User: The site on ribosome-binding factor A from Atribacterota combines a helix bearing nonpolar side chains with neighbouring strands and loops, fringed by charges of both signs. How does a binder cover the greasy parts while accommodating the polar ones?

Target: MKEQRVERVAELIKREVSIILLSRVRDPRLKRFTITRVKVSQDLRQAKVFIYFPEGDKEEKYQALQKATGFIKSELALRLRIKFMPEIVFVIDDTMEKAFQVVELLNQMERKEDGSEKGDN

Starting minibinder: DEEEEEDEELYQRYNERNFEEIQELIKRLEKAVKEFRRGGGDKEGRREYRRLLRRFKRELESKLEEVLRALRDDEPGDRSAEDILRRFR

In silico complex, binder last:
Amino acid sequence: MKEQRVERVAELIKREVSIILLSRVRDPRLKRFTITRVKVSQDLRQAKVFIYFPEGDKEEKYQALQKATGFIKSELALRLRIKFMPEIVFVIDDTMEKAFQVVELLNQMERKEDGSEKGDN
Amino acid sequence: DEEEEEDEELYQRYNERNFEEIQELIKRLEKAVKEFRRGGGDKEGRREYRRLLRRFKRELESKLEEVLRALRDDEPGDRSAEDILRRFR
């Protein structure tokens, strides 16, 4: 079994989940999103769908995704016509949060090195 | 309808690439910080290293602003980097 099959399944899932969220899911909390990547396990049993929401409370978005997962899986099964549907797991993409944490760390290092820190260490 | 789906695919691919670039910048910065700490650095080395980190920080901030502007589409970016930084608390 080739790695090309895993990549192809991941691209199909990314595309179809995007369409399902845009056109078939009515929850307004799930409308402004970006699917940043999909990782499919080598045995094709699990697909992690990384999704970013630029606005709103992340916990609220995650709970809404969990409630919609069954519907999304059903829609995927109809669209993909695959015999073995991987388990769909949504993960909130934290790349932007990590980036801002790095920026803040660098700001703190600058303050300590420039003496802008007044005795903090 | 089919045209809209193709436009959405291009938008998603563009955003996926942008997130990958941010991840690469983070990795470069983390590696640079680790190498600085391992070297110990004299005072002149620390000053030059601090300027390098400041440049990388500006590069990351610029990319973050670009990505968030693209995700929102209708907001000007003249104050977005500071607004974005404030949201990560």

Reply: The starting design lays its first two helices across the site, and each step tests replacements on the running best. All structures and binding changes here come from a model's assessment of each variant's interface, not from measurement.

User: Does E16A raise binding?

Reply: It does, in the prediction. Glu16, in the binder's first helix, forms a salt bridge with target Lys14 but also sits near the negative target Glu11. Alanine sheds both interactions and still touches target Thr36, while binder Gln12 gains a hydrogen bond to the backbone of target Phe33. Relief from repulsion or crowding may outweigh the lost bridge. E16A is carried forward.

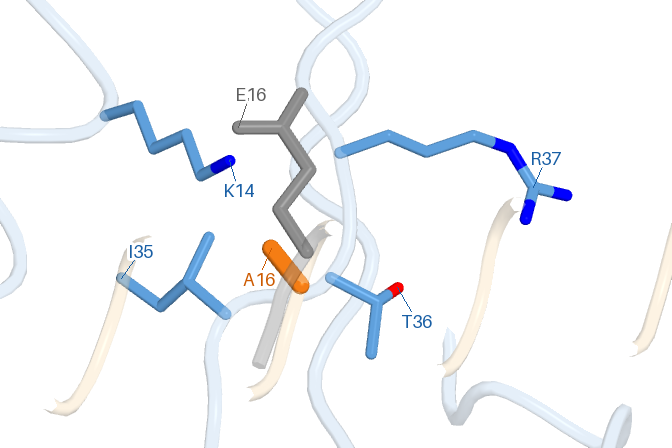
E16A is shown near target Lys14, Ile35, Thr36 and Arg37, with the old side chain gray, the new one orange and target residues blue. Here and below, any dashes link polar atoms that lie close in one sampled model; some don't hold up in repeat predictions, and the text doesn't count them.

User: Is binding lower or higher after E8L/N15I?

Reply: Higher, as modelled. These first-helix positions keep their partners, 8 against target Leu22 and 15 against target Thr34. Nonpolar side chains plausibly suit those contacts because they cost less to remove from water, though neither replacement is isolated here. Binder Gln12 also gains a hydrogen bond to target Ser18. Both replacements join the running best.

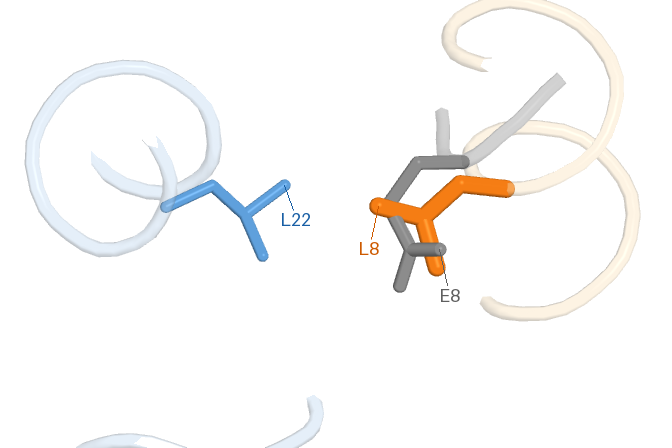
E8L is shown beside target Leu22.

User: Characterise the effect of L53F/L85F on binding.

Reply: Neutral: predicted binding is unaltered. In the binder's second helix, Phe53 rests on target Leu106 just as leucine does. In the third, Leu85 only grazes target Phe100, and Phe85 finds no lasting partner. The extra bulk seems to buy nothing, and neither is kept.

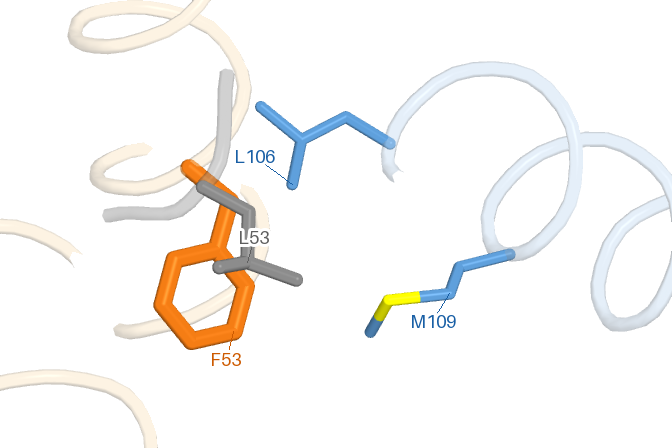
L53F is shown with target Leu106 and Met109.

User: Predict what V67F does to complex formation.

Reply: Complex formation is predicted to be disfavoured. Val67, in the binder's second helix, sits against target Met96. Phenylalanine also reaches target Tyr52, but binder Leu29 loses target Leu106 and binder Leu71 loses target Pro54. The ring may wedge the surfaces apart, so that a local gain costs contact elsewhere. Valine stays.

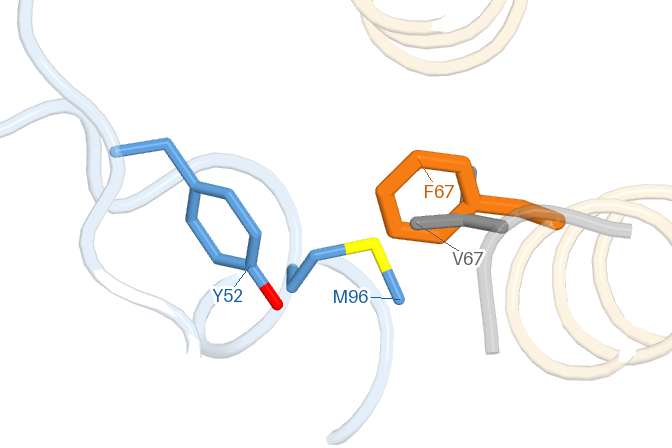
V67F is shown with target Tyr52 and Met96.

User: Would L8E/F19V/L64M strengthen the binder's grip?

Reply: No, it weakens the modelled grip. Phe19, in the binder's first helix, spans target Thr36, Tyr52, Asp93, Thr95 and Met96, where strands meet helix, whereas valine reaches only the threonines. Binder Glu8 puts a charge back beside target Leu22, and Met64 in the second helix adds target Val103 to leucine's contacts. Poorer filling at 19 is a plausible cause, but the reversal at 8 may contribute. All are dropped.

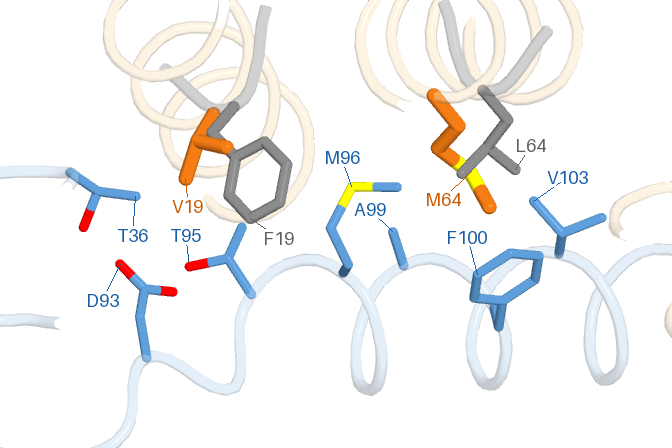
F19V and L64M are shown among target Thr36, Thr95, Met96, Phe100 and Val103.

User: How's binding affected by E9W?

Reply: It isn't, really, according to the prediction. Glu9 in the binder's first helix forms a salt bridge with target Arg15, and tryptophan lies against that arginine instead. The trade may be even, or this spot may matter little. The running best stands.

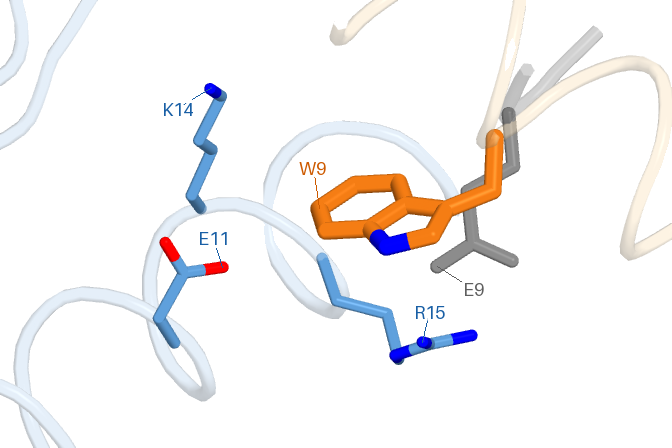
E9W is shown with target Glu11, Lys14 and Arg15.

User: Say whether Q12S/F19T/E61L raises binding.

Reply: It doesn't; it lowers predicted binding sharply. Binder Ser12 loses glutamine's hydrogen bond to target Ser18 and its contact with target Thr34. Binder Thr19 retains only target Thr95, while Leu61 in the second helix meets target Val103 as glutamate does. Shrinking the first-helix side chains probably leaves the strands poorly covered, though the effects cannot be separated. None is kept.

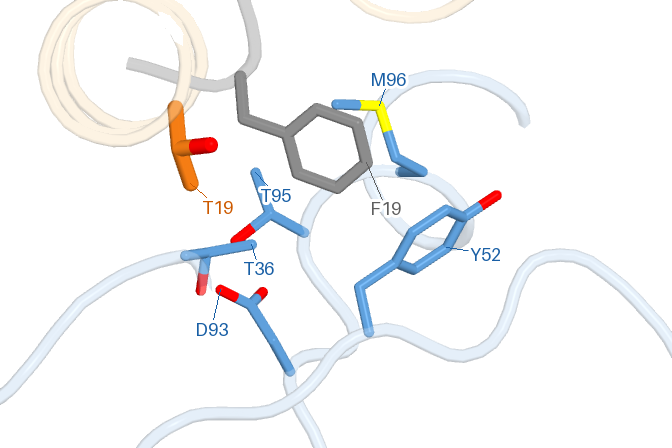
F19T is shown with target Thr36, Tyr52, Asp93, Thr95 and Met96.

User: Is binding lower or higher after F19I/Q23S/L71N?

Reply: Predicted binding is higher. Binder Ile19 keeps phenylalanine's partners except target Asp93, while Ser23, a turn along, gives up glutamine's hydrogen bond to target Thr95. In the second helix, Asn71 stays against target Pro54 and hydrogen-bonds to target Tyr52, which leucine merely touches. It also makes a backbone hydrogen bond with target Arg32. Binder Ile15 and Val67 now reach that tyrosine too, so a closer fit around it may explain the gain. The whole set enters the running best.

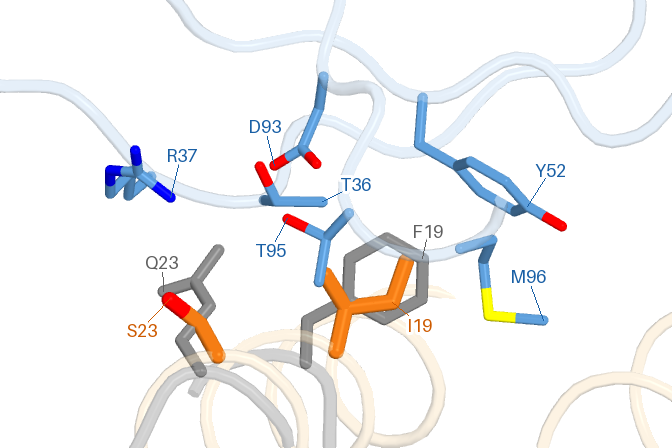
F19I and Q23S are shown near target Thr36, Arg37, Tyr52, Asp93, Thr95 and Met96.

User: What is the effect of S23R/D78L on binding?

Reply: Neutral: computed binding is about the same. Binder Arg23 gains a salt bridge to target Asp93 and a hydrogen bond to target Thr95, but approaches the positive target Arg37, which may cancel the benefit. In a binder loop, Leu78 just brushes target Glu55, where aspartate has no stable contact. Neither is retained.

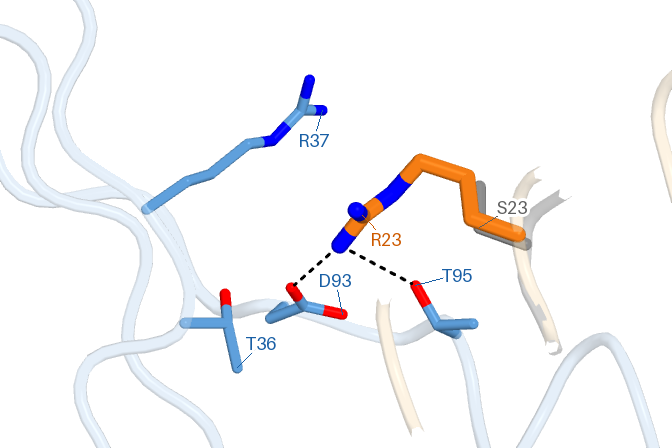
S23R is shown with target Thr36, Arg37, Asp93 and Thr95.

User: Predict the outcome of I19F/L64M/E75Q for complex formation.

Reply: It is predicted to leave complex formation unaffected. Binder Phe19 regains target Asp93 and Met64 adds target Val103, while Gln75 in the binder's loop loses both a salt bridge to target Arg32 and a repulsion from target Glu55. Barring offsetting effects, position 19 accepts either isoleucine or phenylalanine, and methionine looks an unlikely cause of the decline with L8E/F19V/L64M. The running best is unchanged.

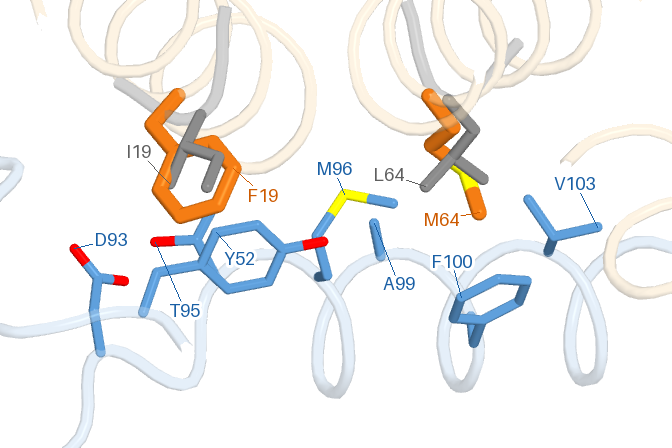
I19F and L64M are shown among target Tyr52, Asp93, Met96, Phe100 and Val103.

User: Would K57Y/L64P tighten the grip on the target?

Reply: No, the expected grip is far weaker. The variant cannot be placed reliably on the target, so its contacts are unknown. In the running best, binder Lys57 bonds with target Asn107 and Glu110, and binder Leu64 nestles against target Met96, Ala99 and Phe100. Proline lacks the backbone amide hydrogen a helix needs, so disruption of the second helix is a likely cause, although tyrosine may contribute. Both are discarded.

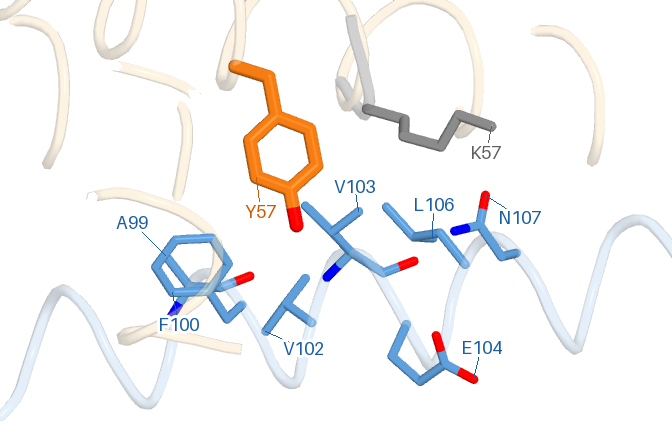
K57Y is shown with the variant laid onto the earlier design's pose, near target Val103, Leu106 and Asn107.

User: How's binding affected by I26T/L29F/L60F?

Reply: Negatively, with a large predicted drop. Ile26, in the binder's first helix, rests on target Lys98 and Ala99, and the smaller, polar threonine holds neither. Binder Phe29 leans on target Leu106, which leucine only grazes, and Phe60 in the second helix keeps target Ala99, Val102 and Val103. Lost packing at 26 may be responsible, or the new rings may crowd the binder's helices. None is adopted.

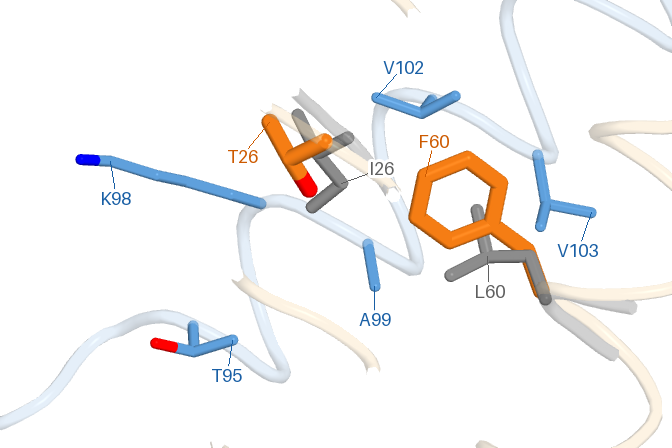
L60F and I26T are shown with target Thr95, Lys98, Ala99, Val102 and Val103.

User: Does K57L/L60I/D74Q raise binding?

Reply: It doesn't; modelled binding is flat. Along the binder's second helix, Leu57 trades lysine's polar bonds for packing against target Val103, Leu106 and Asn107, while binder Arg54 takes up the bridge to target Glu110. Binder Ile60 keeps only target Val103, and binder Gln74 gives up a bridge to target Arg32. Lysine thus seems replaceable, perhaps because a neighbour compensates. Nothing is carried forward.

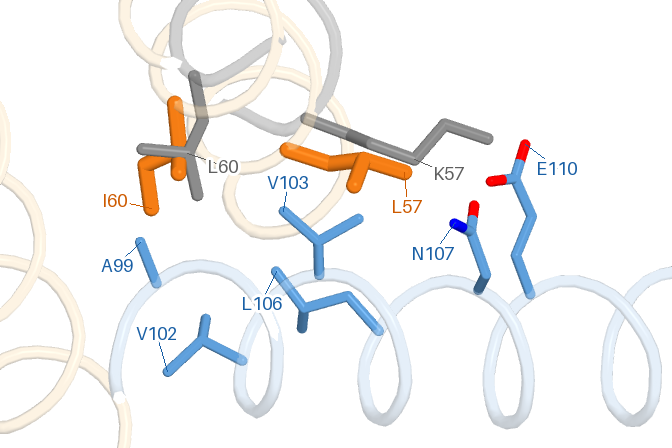
K57L and L60I are shown with target Ala99, Val102, Val103, Leu106, Asn107 and Glu110.

User: Is binding lower or higher after L64I/A81F?

Reply: Neither; it is predicted to be essentially the same. Binder Ile64 meets target Met96, Ala99 and Phe100 as leucine does, suggesting that this patch accepts similarly sized nonpolar side chains. Position 81, in the third helix, finds no lasting partner either way. Binder Asp74 and Glu75 lose their bridges to target Arg32 without evident cost. The running best stands.

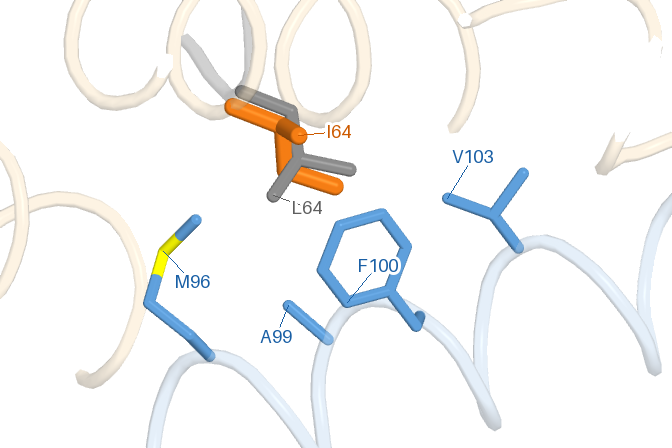
L64I is shown with target Met96, Ala99, Phe100 and Val103.

User: Characterise the effect of A16S.

Reply: Neutral: expected binding holds steady. Binder Ala16 only skims the target's strand, whereas serine hydrogen-bonds to target Lys14 and the backbone of target Thr36. Those bonds may merely replace ones to water, leaving either small, uncharged residue suitable. Alanine stays.

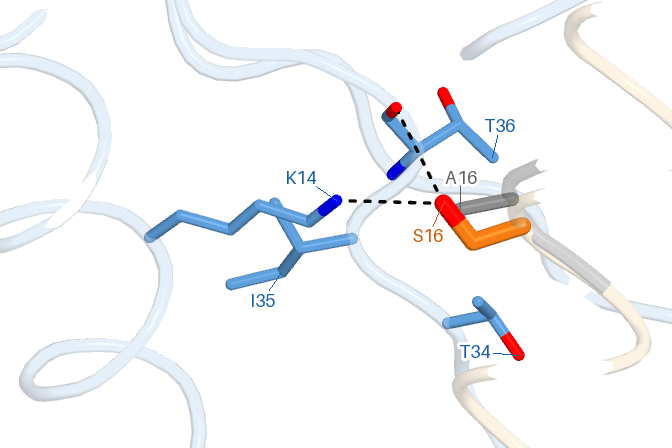
A16S is shown with target Lys14, Thr34, Ile35 and Thr36.

User: Predict what R13D/E75N does to complex formation.

Reply: It is predicted to make little difference. Position 13, in the binder's first helix, has no stable target partner with either charge. Binder Asn75 still touches target Arg32 but loses both the salt bridge and the repulsion from target Glu55, which may balance out. Neither is kept.

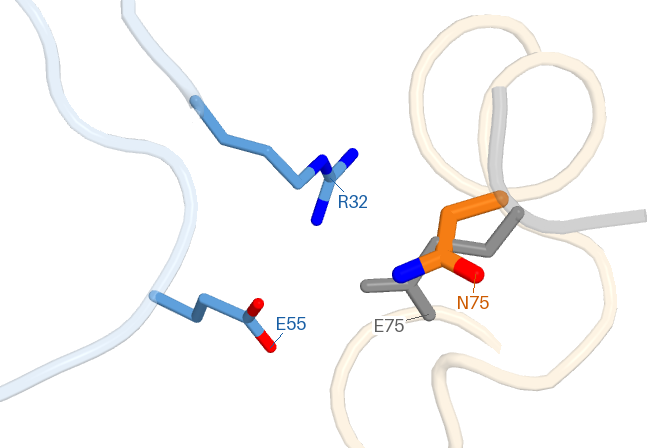
E75N is shown with target Arg32 and Glu55.

User: Which design is best overall?

Reply: The one carrying E8L/N15I/E16A/F19I/Q23S/L71N. It is predicted to bind far better than the start, with a confidently modelled interface.

Final design: DEEEEEDLELYQRYIARNIEEISELIKRLEKAVKEFRRGGGDKEGRREYRRLLRRFKRELESKLEEVLRANRDDEPGDRSAEDILRRFR

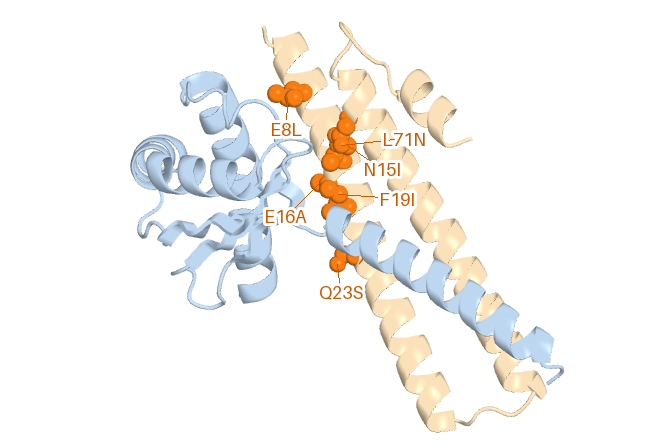
The whole final complex is shown with the target pale blue, the binder pale orange and the side chains that differ from the start as orange spheres.

User: What does this target want from a binder?

Reply: The predictions favour a closely fitted nonpolar face. Binder position 19 suits isoleucine or phenylalanine, large enough to reach target Tyr52 and Met96. Binder Ile26, Leu60, Val67 and Leu68 cover the target's helix, along with leucine, isoleucine or methionine at 64. Nonpolar residues at 8 and 15 are favoured as a pair, as is a small, uncharged residue at 16. Binder Asn71 supplies hydrogen bonds to target Tyr52 and Arg32, though its benefit is seen only alongside F19I/Q23S. Peripheral salt bridges appear largely negotiable.

The predictions argue against glutamate at 16 and phenylalanine at 67. Less certainly, since these come in combinations, they also disfavour valine or threonine at 19, proline within the second helix, and threonine at 26 together with rings at 29 and 60.